Sequence changes at the interface between a nanobody and a DUF3775 domain-containing protein

A tryptophan on a helix is the most distinctive feature of this site on the target, a DUF3775 domain-containing protein from Ectothiorhodospiraceae. Around it lie a histidine, two cysteines, several small or greasy side chains and many acidic ones, some of them in the flexible-looking tail at the end of the chain. The binder is a nanobody, a single antibody domain that reads its target through three loops, CDR1, CDR2 and CDR3. All structures and all changes in binding described here are computed, not measured.

Target sequence: MLQISPNLVCWFISHVREFHAQEDVMLPDEPDHQNETWIDEALEEHADNVVYLELKNTVEELEPELQANMVALMWLGRGDYSEDEWDLALEEAKSNWTPRTADYLLATPMGADYLAEGLAMLGHSCEDD
Starting nanobody sequence: QVQLVESGGGPVEAGGSLRLSCAASGRTYTIFLMAWFRQAPGKEREFLSVLKVALDTTSIADSVKGRFTMSRDPAKITVYLQMNGLKPEDTAVYYCAATERILLSLSRDEEDYDDWGQGTQVTVSS

Backbone model:
Amino acid sequence: MLQISPNLVCWFISHVREFHAQEDVMLPDEPDHQNETWIDEALEEHADNVVYLELKNTVEELEPELQANMVALMWLGRGDYSEDEWDLALEEAKSNWTPRTADYLLATPMGADYLAEGLAMLGHSCEDD
Amino acid sequence: QVQLVESGGGPVEAGGSLRLSCAASGRTYTIFLMAWFRQAPGKEREFLSVLKVALDTTSIADSVKGRFTMSRDPAKITVYLQMNGLKPEDTAVYYCAATERILLSLSRDEEDYDDWGQGTQVTVSS
Repeated sequence: MLQISPNLVCWFISHVREFHAQEDVMLPDEPDHQNETWIDEALEEHADNVVYLELKNTVEELEPELQANMVALMWLGRGDYSEDEWDLALEEAKSNWTPRTADYLLATPMGADYLAEGLAMLGHSCEDD
Repeated sequence: QVQLVESGGGPVEAGGSLRLSCAASGRTYTIFLMAWFRQAPGKEREFLSVLKVALDTTSIADSVKGRFTMSRDPAKITVYLQMNGLKPEDTAVYYCAATERILLSLSRDEEDYDDWGQGTQVTVSS
């Protein structure tokens, strides 16, 4: 069962798209969750980017379990897990949680699309009010 | 793209309480900040409180700290201003405002807010 608010995920999606659309934002190819050098490079490039810093702060204020929900949603939408494997994806994301989770989510170039697809697979959509 | 509608204003006795509401509609999931301002006759518009929607983090102006509280409906984007211990000097038009632009801080500057309600009158009698 999704533990994070779908509305918060939708907020994140819309602003990650804003971040990725900025002309001076250069994102790496598909990030390696376990490669800290890759994460460090992403962090250096965005140290003074207002949208990046606020999105990072928002994710980091969440409990680690809720951050793992976002990662599991992204993996679901990326196709690593099927819809009926949500509990497996979530357990794996919880087990792999690190303090760099916000950076991983933000640096993933297709991350917003993966999150949106993951929400849709679980029956949620980012709709106008 | 966001529409704001205030309600809950009206006359009130000094020492009384009122709760203002601001309902947001449209693309509400894109809102970064919602804020309350007021403008008394002959004065500049004054910041009262701001809420960061994603985390429900609030800040409140020193002039009303301890008397006013800002909160949000957890199910939708409706923000409240609970006003206690009202004084005649609180008489003003109260405005709800929102911005979708991400800023470094909880902005107190009215120029950072793109969407405004029409305002609701609060009149505090002695």

Residues are numbered sequentially along each chain shown, not by an antibody scheme. The tryptophan is target Trp11. In the starting model, binder Ala54 (CDR2) lies against it, and the backbone of binder Ile31 (CDR1) hydrogen-bonds to it. Binder Tyr29 (CDR1) covers target Cys10 and Ser14, binder Lys52 (CDR2) forms a salt bridge with target Glu54, and CDR3 places binder Ile102 and Leu104 over the helix carrying target Val50 and Val51. Each trial edits the baseline, the best design so far, and its edits are kept only if it becomes the new baseline.

Trial 1 combines T28S in CDR1 with T99L in CDR3. Thr28 makes only slight contact with target Asp129, and Thr99 has no lasting contact. The modelled interface improves greatly, and both edits enter the baseline. Ser28 now hydrogen-bonds to Asp129, while Leu99 still touches nothing steadily. The smaller serine may fit better beside the acidic tail, but the two edits are not separated.

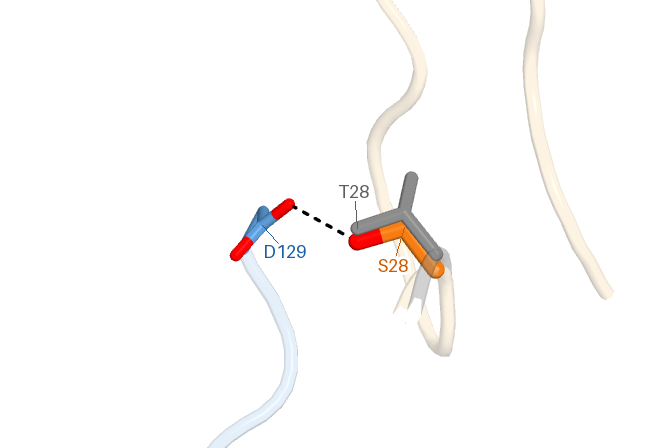
Binder edit T28S near target Asp129, with the old side chain in gray, the new one in orange and the target residue in blue. Each close-up shows one of several predicted models, with close polar atoms joined by dashes; the description keeps to bonds found in a majority of the models.

Trial 2 makes the edits Y29R and L104Y. Tyr29 rests on target Cys10 and Ser14, and Leu104, in CDR3, on target Leu53. The pair is expected to be a much weaker binder, so the baseline stands. The model finds no reliable placement for either new side chain. A likely factor is the loss of an aromatic ring at 29 and of a purely greasy side chain at 104.

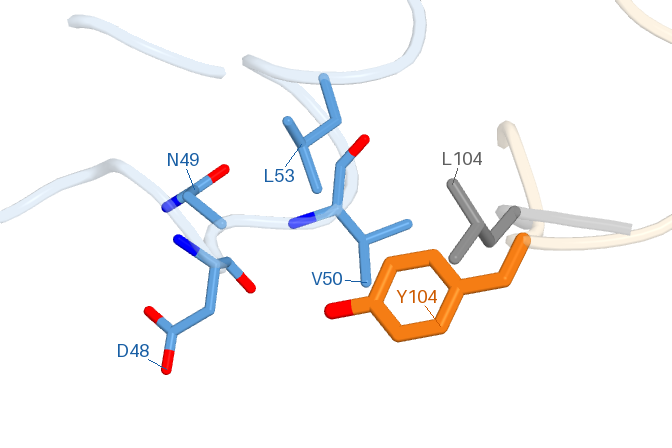
Binder edit L104Y laid onto the earlier design's pose, near target Asp48, Asn49, Val50 and Leu53.

Trial 3 brings four edits: S28T, Y29S, F32Y and L103P. Ser28 hydrogen-bonds to target Asp129, Tyr29 covers Cys10 and Ser14, Phe32 lies against Glu54, and Leu103 only grazes Val50 and Glu54. The modelled interaction gets far weaker, the complex is no longer placed with confidence, and nothing is kept. Serine is too small to replace the tyrosine's ring, which may contribute; the starting design already carried Thr28, so that edit alone is a less likely cause.

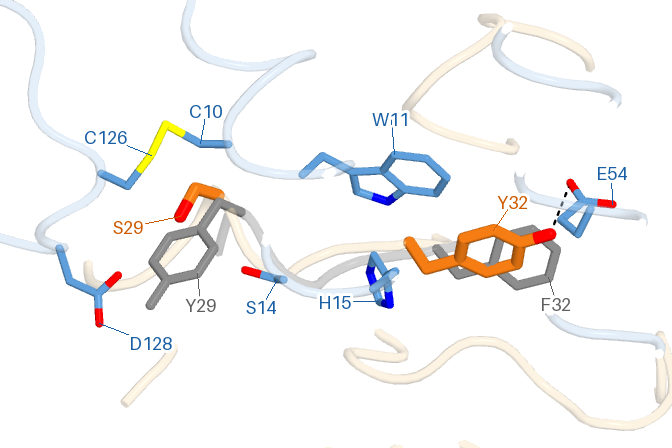
Binder edits Y29S and F32Y near target Cys10, Trp11, Ser14, His15, Glu54, Cys126 and Asp128.

Trial 4 tests R27P, S28D, T30L and A54L together. Arg27 grazes target Asp128, Ser28 hydrogen-bonds to Asp129, the backbone of Thr30 hydrogen-bonds to His15, and Ala54 sits against Trp11. This combination is expected to reduce affinity sharply, and the baseline is unchanged. No trustworthy pose remains from which to read new contacts. One plausible contributor is charge: Asp28 would set a negative side chain near the target's own acidic tail.

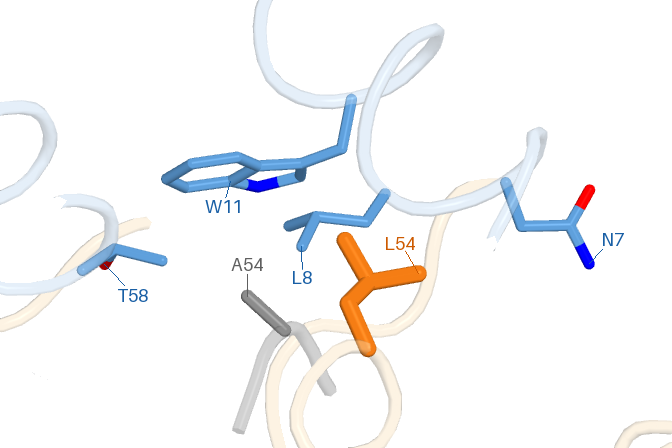
Binder edit A54L near target Asn7, Leu8, Trp11 and Thr58.

Trial 5 pairs T57R in CDR2 with E100T in CDR3. Thr57 has no steady contact, and Glu100 touches target His15 only lightly. The pair is expected to enhance affinity, and both edits are carried forward. Arg57 forms a salt bridge with target Glu61, a natural match of opposite charges. Thr100 lightly touches His15 and Glu18. Elsewhere, Gly26 gains a further backbone hydrogen bond to Asp129, and Ser105 gains a hydrogen bond to Glu54. The separate shares of the two edits remain unknown.

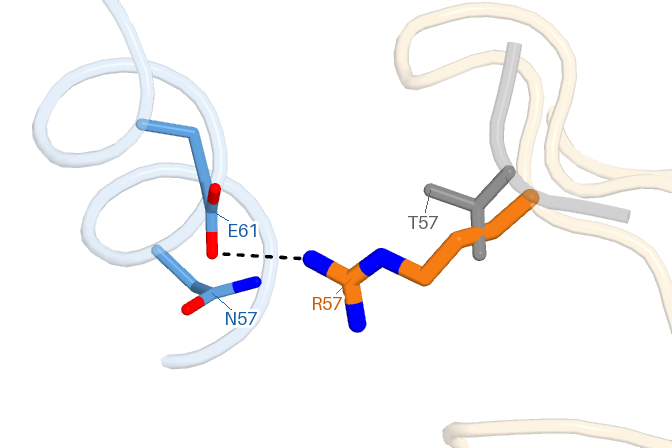
Binder edit T57R near target Asn57 and Glu61.

Trial 6 applies R27Y, S28T, A54L and L55Y. Arg27 brushes target Asp128, Ser28 hydrogen-bonds to Asp129, Ala54 sits on Trp11, and Leu55 covers Thr58 and Glu61. The modelled interface deteriorates badly, and the previous baseline is retained. The new side chains have no dependable positions. Both CDR2 edits add bulk where smaller side chains had fitted, which may be part of the problem, though four changes came at once.

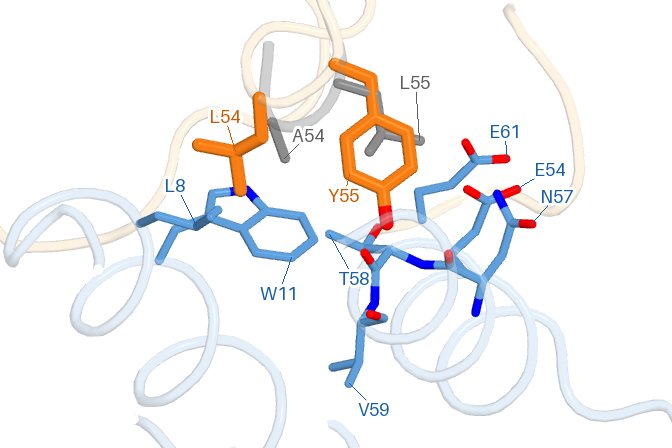
Binder edits L55Y and A54L laid onto the earlier design's pose, near target Leu8, Trp11, Glu54, Asn57, Thr58, Val59 and Glu61.

Trial 7 changes only CDR1, with S28K and F32H. Ser28 hydrogen-bonds to target Asp129, and Phe32 lies against Glu54. Predicted affinity is essentially unchanged, and the edits are not carried forward. Lys28 forms a salt bridge with Asp129, and His32 still lies against Glu54. Ser25, Arg27 and Tyr29 gain packing on Asp129, Asp128 and Asn7, but Gly26 loses one of its backbone hydrogen bonds to Asp129, Tyr29 leaves Glu127, and Ile102 loses a backbone hydrogen bond to Glu18. These gains and losses may roughly cancel.

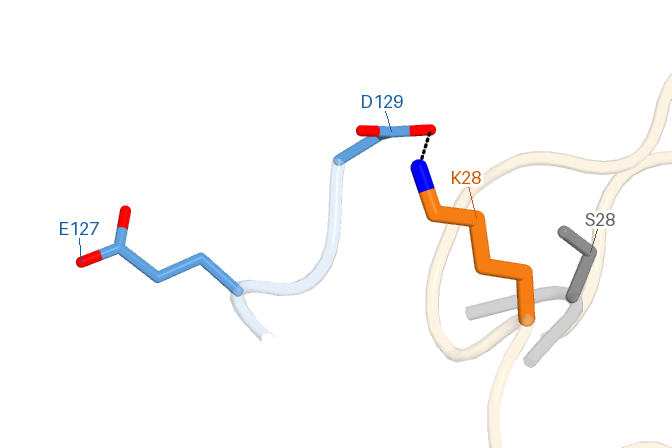
Binder edit S28K near target Glu127 and Asp129.

Trial 8 turns to CDR3 with I102T and L103R. Ile102 packs against target His15, Val50, Val51 and Glu54, and its backbone hydrogen-bonds to Glu18; Leu103 barely reaches Val50. The result is expected to be a much weaker binder, and the baseline remains. Neither new residue can be placed confidently. Threonine is more polar than isoleucine, which may suit the two valines less well, but the arginine's share cannot be told apart.

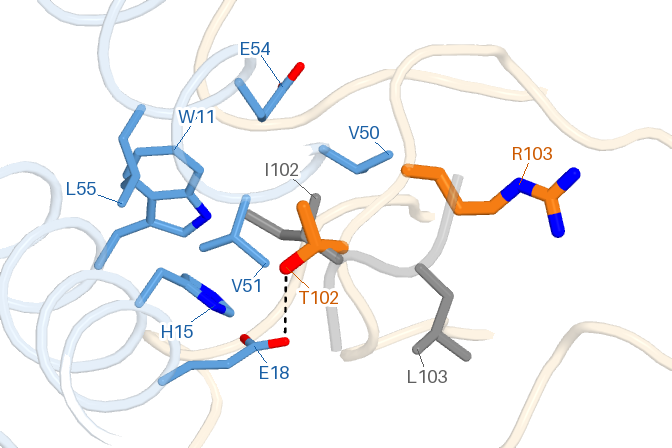
Binder edits I102T and L103R near target Trp11, His15, Glu18, Val50, Val51, Glu54 and Leu55.

Trial 9 combines G26E, S28E, L55M and L103I. Gly26 makes backbone hydrogen bonds to target Asp129, to which Ser28 also bonds; Leu55 covers Thr58 and Glu61, and Leu103 grazes Val50. Affinity is predicted to fall steeply, and no edit is retained. The model offers no firm pose. Two added glutamates facing an already acidic tail would be expected to repel it, though the other edits may also matter.

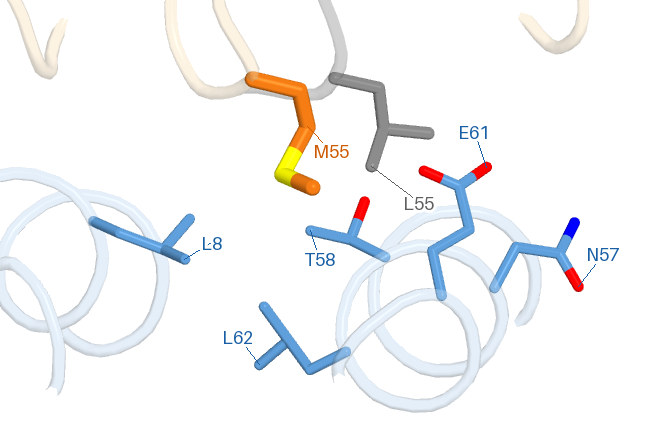
Binder edit L55M near target Leu8, Asn57, Thr58, Glu61 and Leu62.

Trial 10 makes T30S and T100E, the latter restoring the starting residue. The backbone of Thr30 hydrogen-bonds to target His15, and Thr100 lightly touches His15 and Glu18. The modelled interaction becomes much weaker, leaving the baseline as it was. Ser30 keeps its backbone bond, and Glu100 still brushes His15. Lys52 and Leu104 gain packing on Glu54 and Val50, and Ala75 a backbone bond to Asn7, yet Gly26 and Ser28 lose their hydrogen bonds to Asp129. That lost hold on the tail may matter, but the contacts do not fully explain so large a drop.

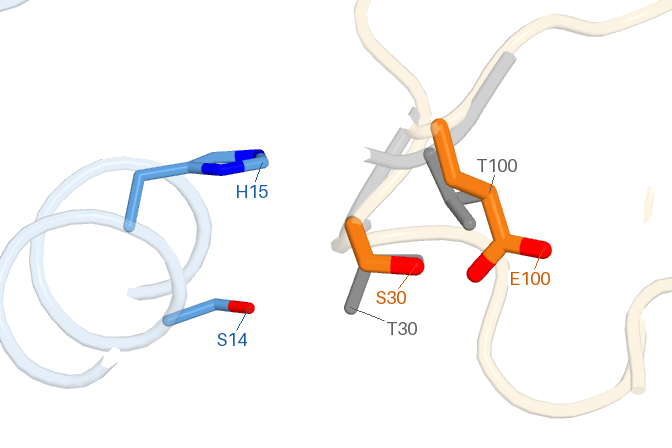
Binder edits T30S and T100E near target Ser14 and His15.

Trial 11 introduces Y29K and I102V. Tyr29 now covers target Cys10, Cys126 and Glu127, while Ile102 packs on His15, Val50, Val51 and Glu54 and bonds to Glu18 through its backbone. The modelled interface is greatly weakened, and the baseline holds. Contacts for the new residues cannot be read reliably. Lysine lacks tyrosine's ring and valine is smaller than isoleucine, so lost packing is a reasonable inference, without a verdict on either edit alone.

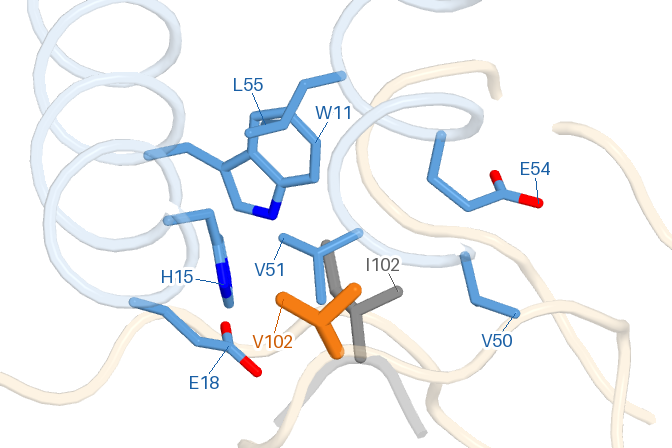
Binder edit I102V laid onto the earlier design's pose, near target Trp11, His15, Glu18, Val50, Val51, Glu54 and Leu55.

Trial 12 places S28N beside A54F. Ser28 hydrogen-bonds to target Asp129, and Ala54 sits against Trp11. Binding is expected to be far weaker, and neither edit is adopted. The computed pose is no longer dependable. Phenylalanine is much larger than alanine and may not fit beside Trp11, although the asparagine could also contribute.

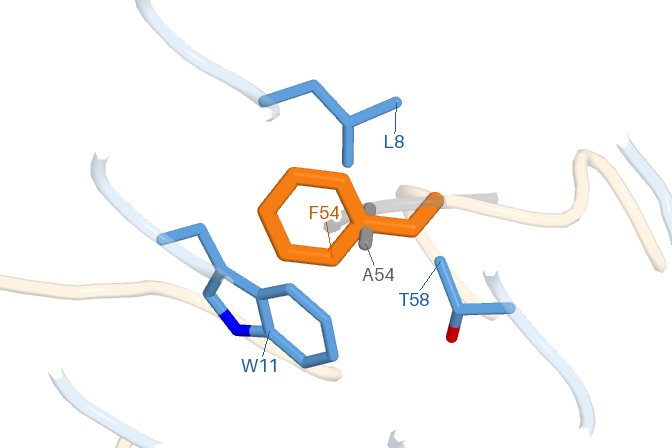
Binder edit A54F near target Leu8, Trp11 and Thr58.

Trial 13 joins S28K and F32H with two CDR3 edits, I102L and S105T. Ser28 bonds to target Asp129, Phe32 lies on Glu54, Ile102 packs on His15, Val50, Val51 and Glu54 with a backbone bond to Glu18, and Ser105 hydrogen-bonds to Glu54. This set is expected to be a stronger binder, and all four edits join the baseline. Lys28 again pairs with Asp129, and His32 stays on Glu54. Leu102 now reaches Trp11 and Leu55 as well as His15, Val51 and Glu54, while Thr105 has no steady contact. Since S28K and F32H together changed little in trial 7, the gain seems to depend on I102L, S105T or both; leucine's differently branched greasy chain may suit this surface.

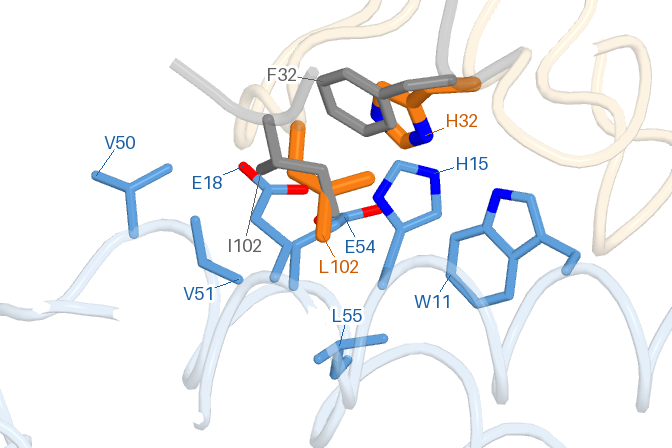
Binder edits I102L and F32H near target Trp11, His15, Glu18, Val50, Val51, Glu54 and Leu55.

Trial 14 replaces two neighbors in CDR3, L103F and L104F. Leu103 grazes target Val50 and Glu54; Leu104 packs firmly on Val50, Leu53 and Glu54. The modelled interface deteriorates strongly, and both leucines stay in the baseline. No confident arrangement of the new rings emerges. Their extra bulk may be hard to accommodate, but the pair does not show which position is more sensitive.

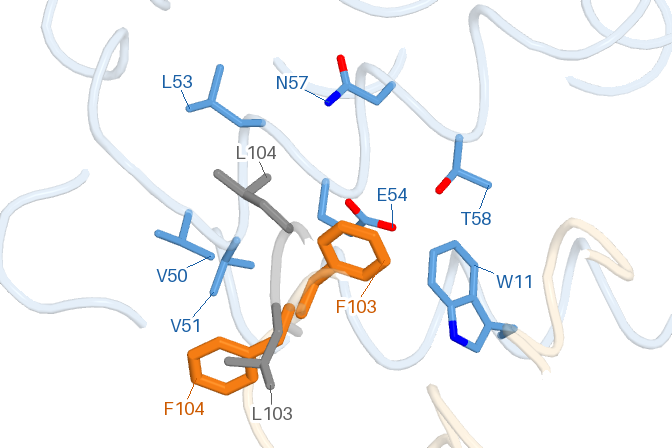
Binder edits L104F and L103F laid onto the earlier design's pose, near target Trp11, Val50, Val51, Leu53, Glu54, Asn57 and Thr58.

Trial 15 carries R27L, Y29F, T30V and L103Q. Arg27 forms a salt bridge with target Asp128, Tyr29 covers Asn7, Cys10 and Cys126, the backbone of Thr30 bonds to His15, and Leu103 grazes Val50 and Glu54. A much weaker binder is expected, so the baseline persists. The model cannot settle the new contacts. Leucine has no charge with which to answer Asp128, a probable cost, though not necessarily the only one.

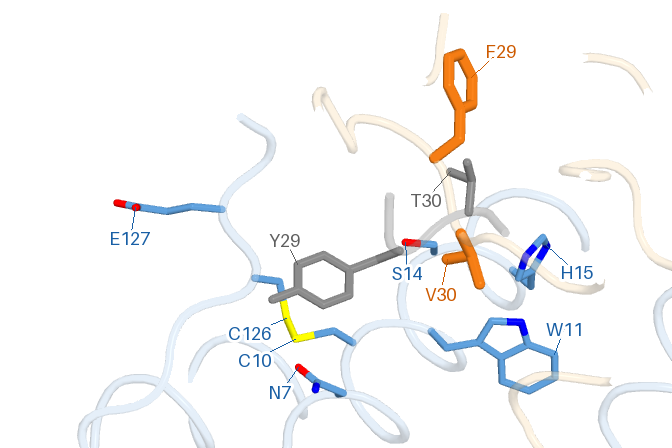
Binder edits Y29F and T30V laid onto the earlier design's pose, near target Asn7, Cys10, Trp11, Ser14, His15, Cys126 and Glu127.

Trial 16 pairs L103N with L104Y. Leu103 makes slight contact with target Val50 and Glu54, whereas Leu104 packs on Val50, Leu53 and Glu54. Predicted affinity drops heavily, and the edits are not kept. The binder shifts in the model, neither new residue holds a steady contact, and Arg27 no longer packs on Asp128. Both replacements are more polar than leucine, which may weaken the hold on this greasy patch.

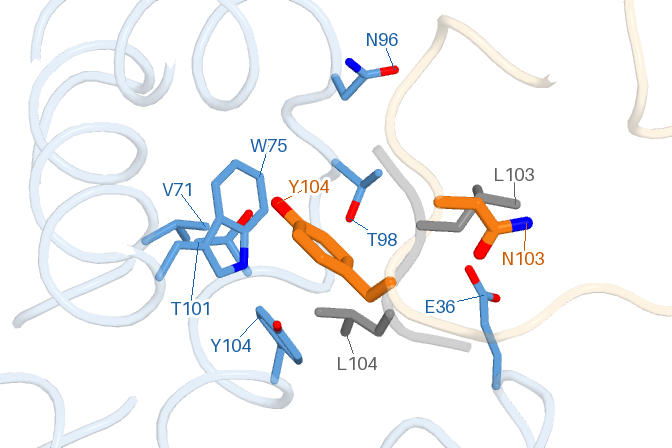
Binder edits L104Y and L103N, with the old binder laid onto the new pose, near target Glu36, Val71, Trp75, Asn96, Thr98, Thr101 and Tyr104.

The best design overall is the one from trial 13, predicted to bind far more strongly than the start. It carries T28K, F32H, T57R, T99L, E100T, I102L and S105T.

Final nanobody sequence: QVQLVESGGGPVEAGGSLRLSCAASGRKYTIHLMAWFRQAPGKEREFLSVLKVALDRTSIADSVKGRFTMSRDPAKITVYLQMNGLKPEDTAVYYCAALTRLLLTLSRDEEDYDDWGQGTQVTVSS

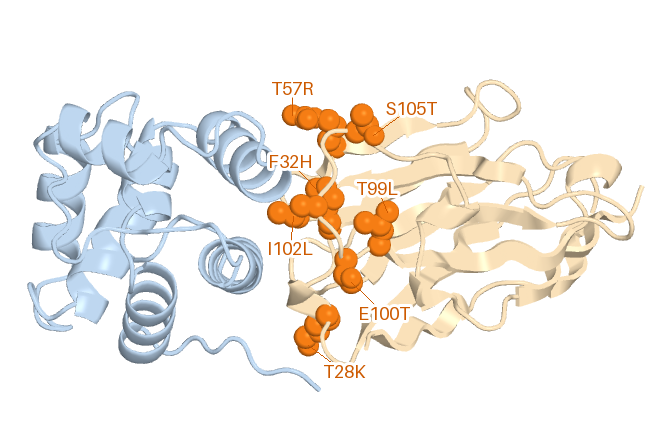
The whole final complex, with the target in pale blue, the binder in pale orange and the side chains that differ from the start as orange spheres.

The predictions favor a binder that answers this target's acidity with positive charge and covers its greasy helix surface with well-sized side chains. In CDR1, Arg27 and Lys28 pair with target Asp128 and Asp129. Serine at 28 also serves, whereas aspartate and glutamate there appear only in losing combinations. Tyr29 is best left alone: arginine, serine, lysine and phenylalanine all coincide with large losses, always alongside other edits. Position 32 accepts phenylalanine or histidine against Glu54.

In CDR2, a small Ala54 is favored beside Trp11, as leucine and phenylalanine fail in every set that includes them. Leu55 covers Thr58 and Glu61, Lys52 pairs with Glu54, and Arg57 pairs with Glu61. In CDR3, leucine at 102 and 104 suits the patch around Val50, Val51 and Leu53. Threonine or valine at 102, and tyrosine or phenylalanine at 104, are better avoided. Leu103 touches little, yet every set that replaces it loses, so it too is safer kept. Most of these warnings rest on combined edits, and single changes would be needed to confirm them.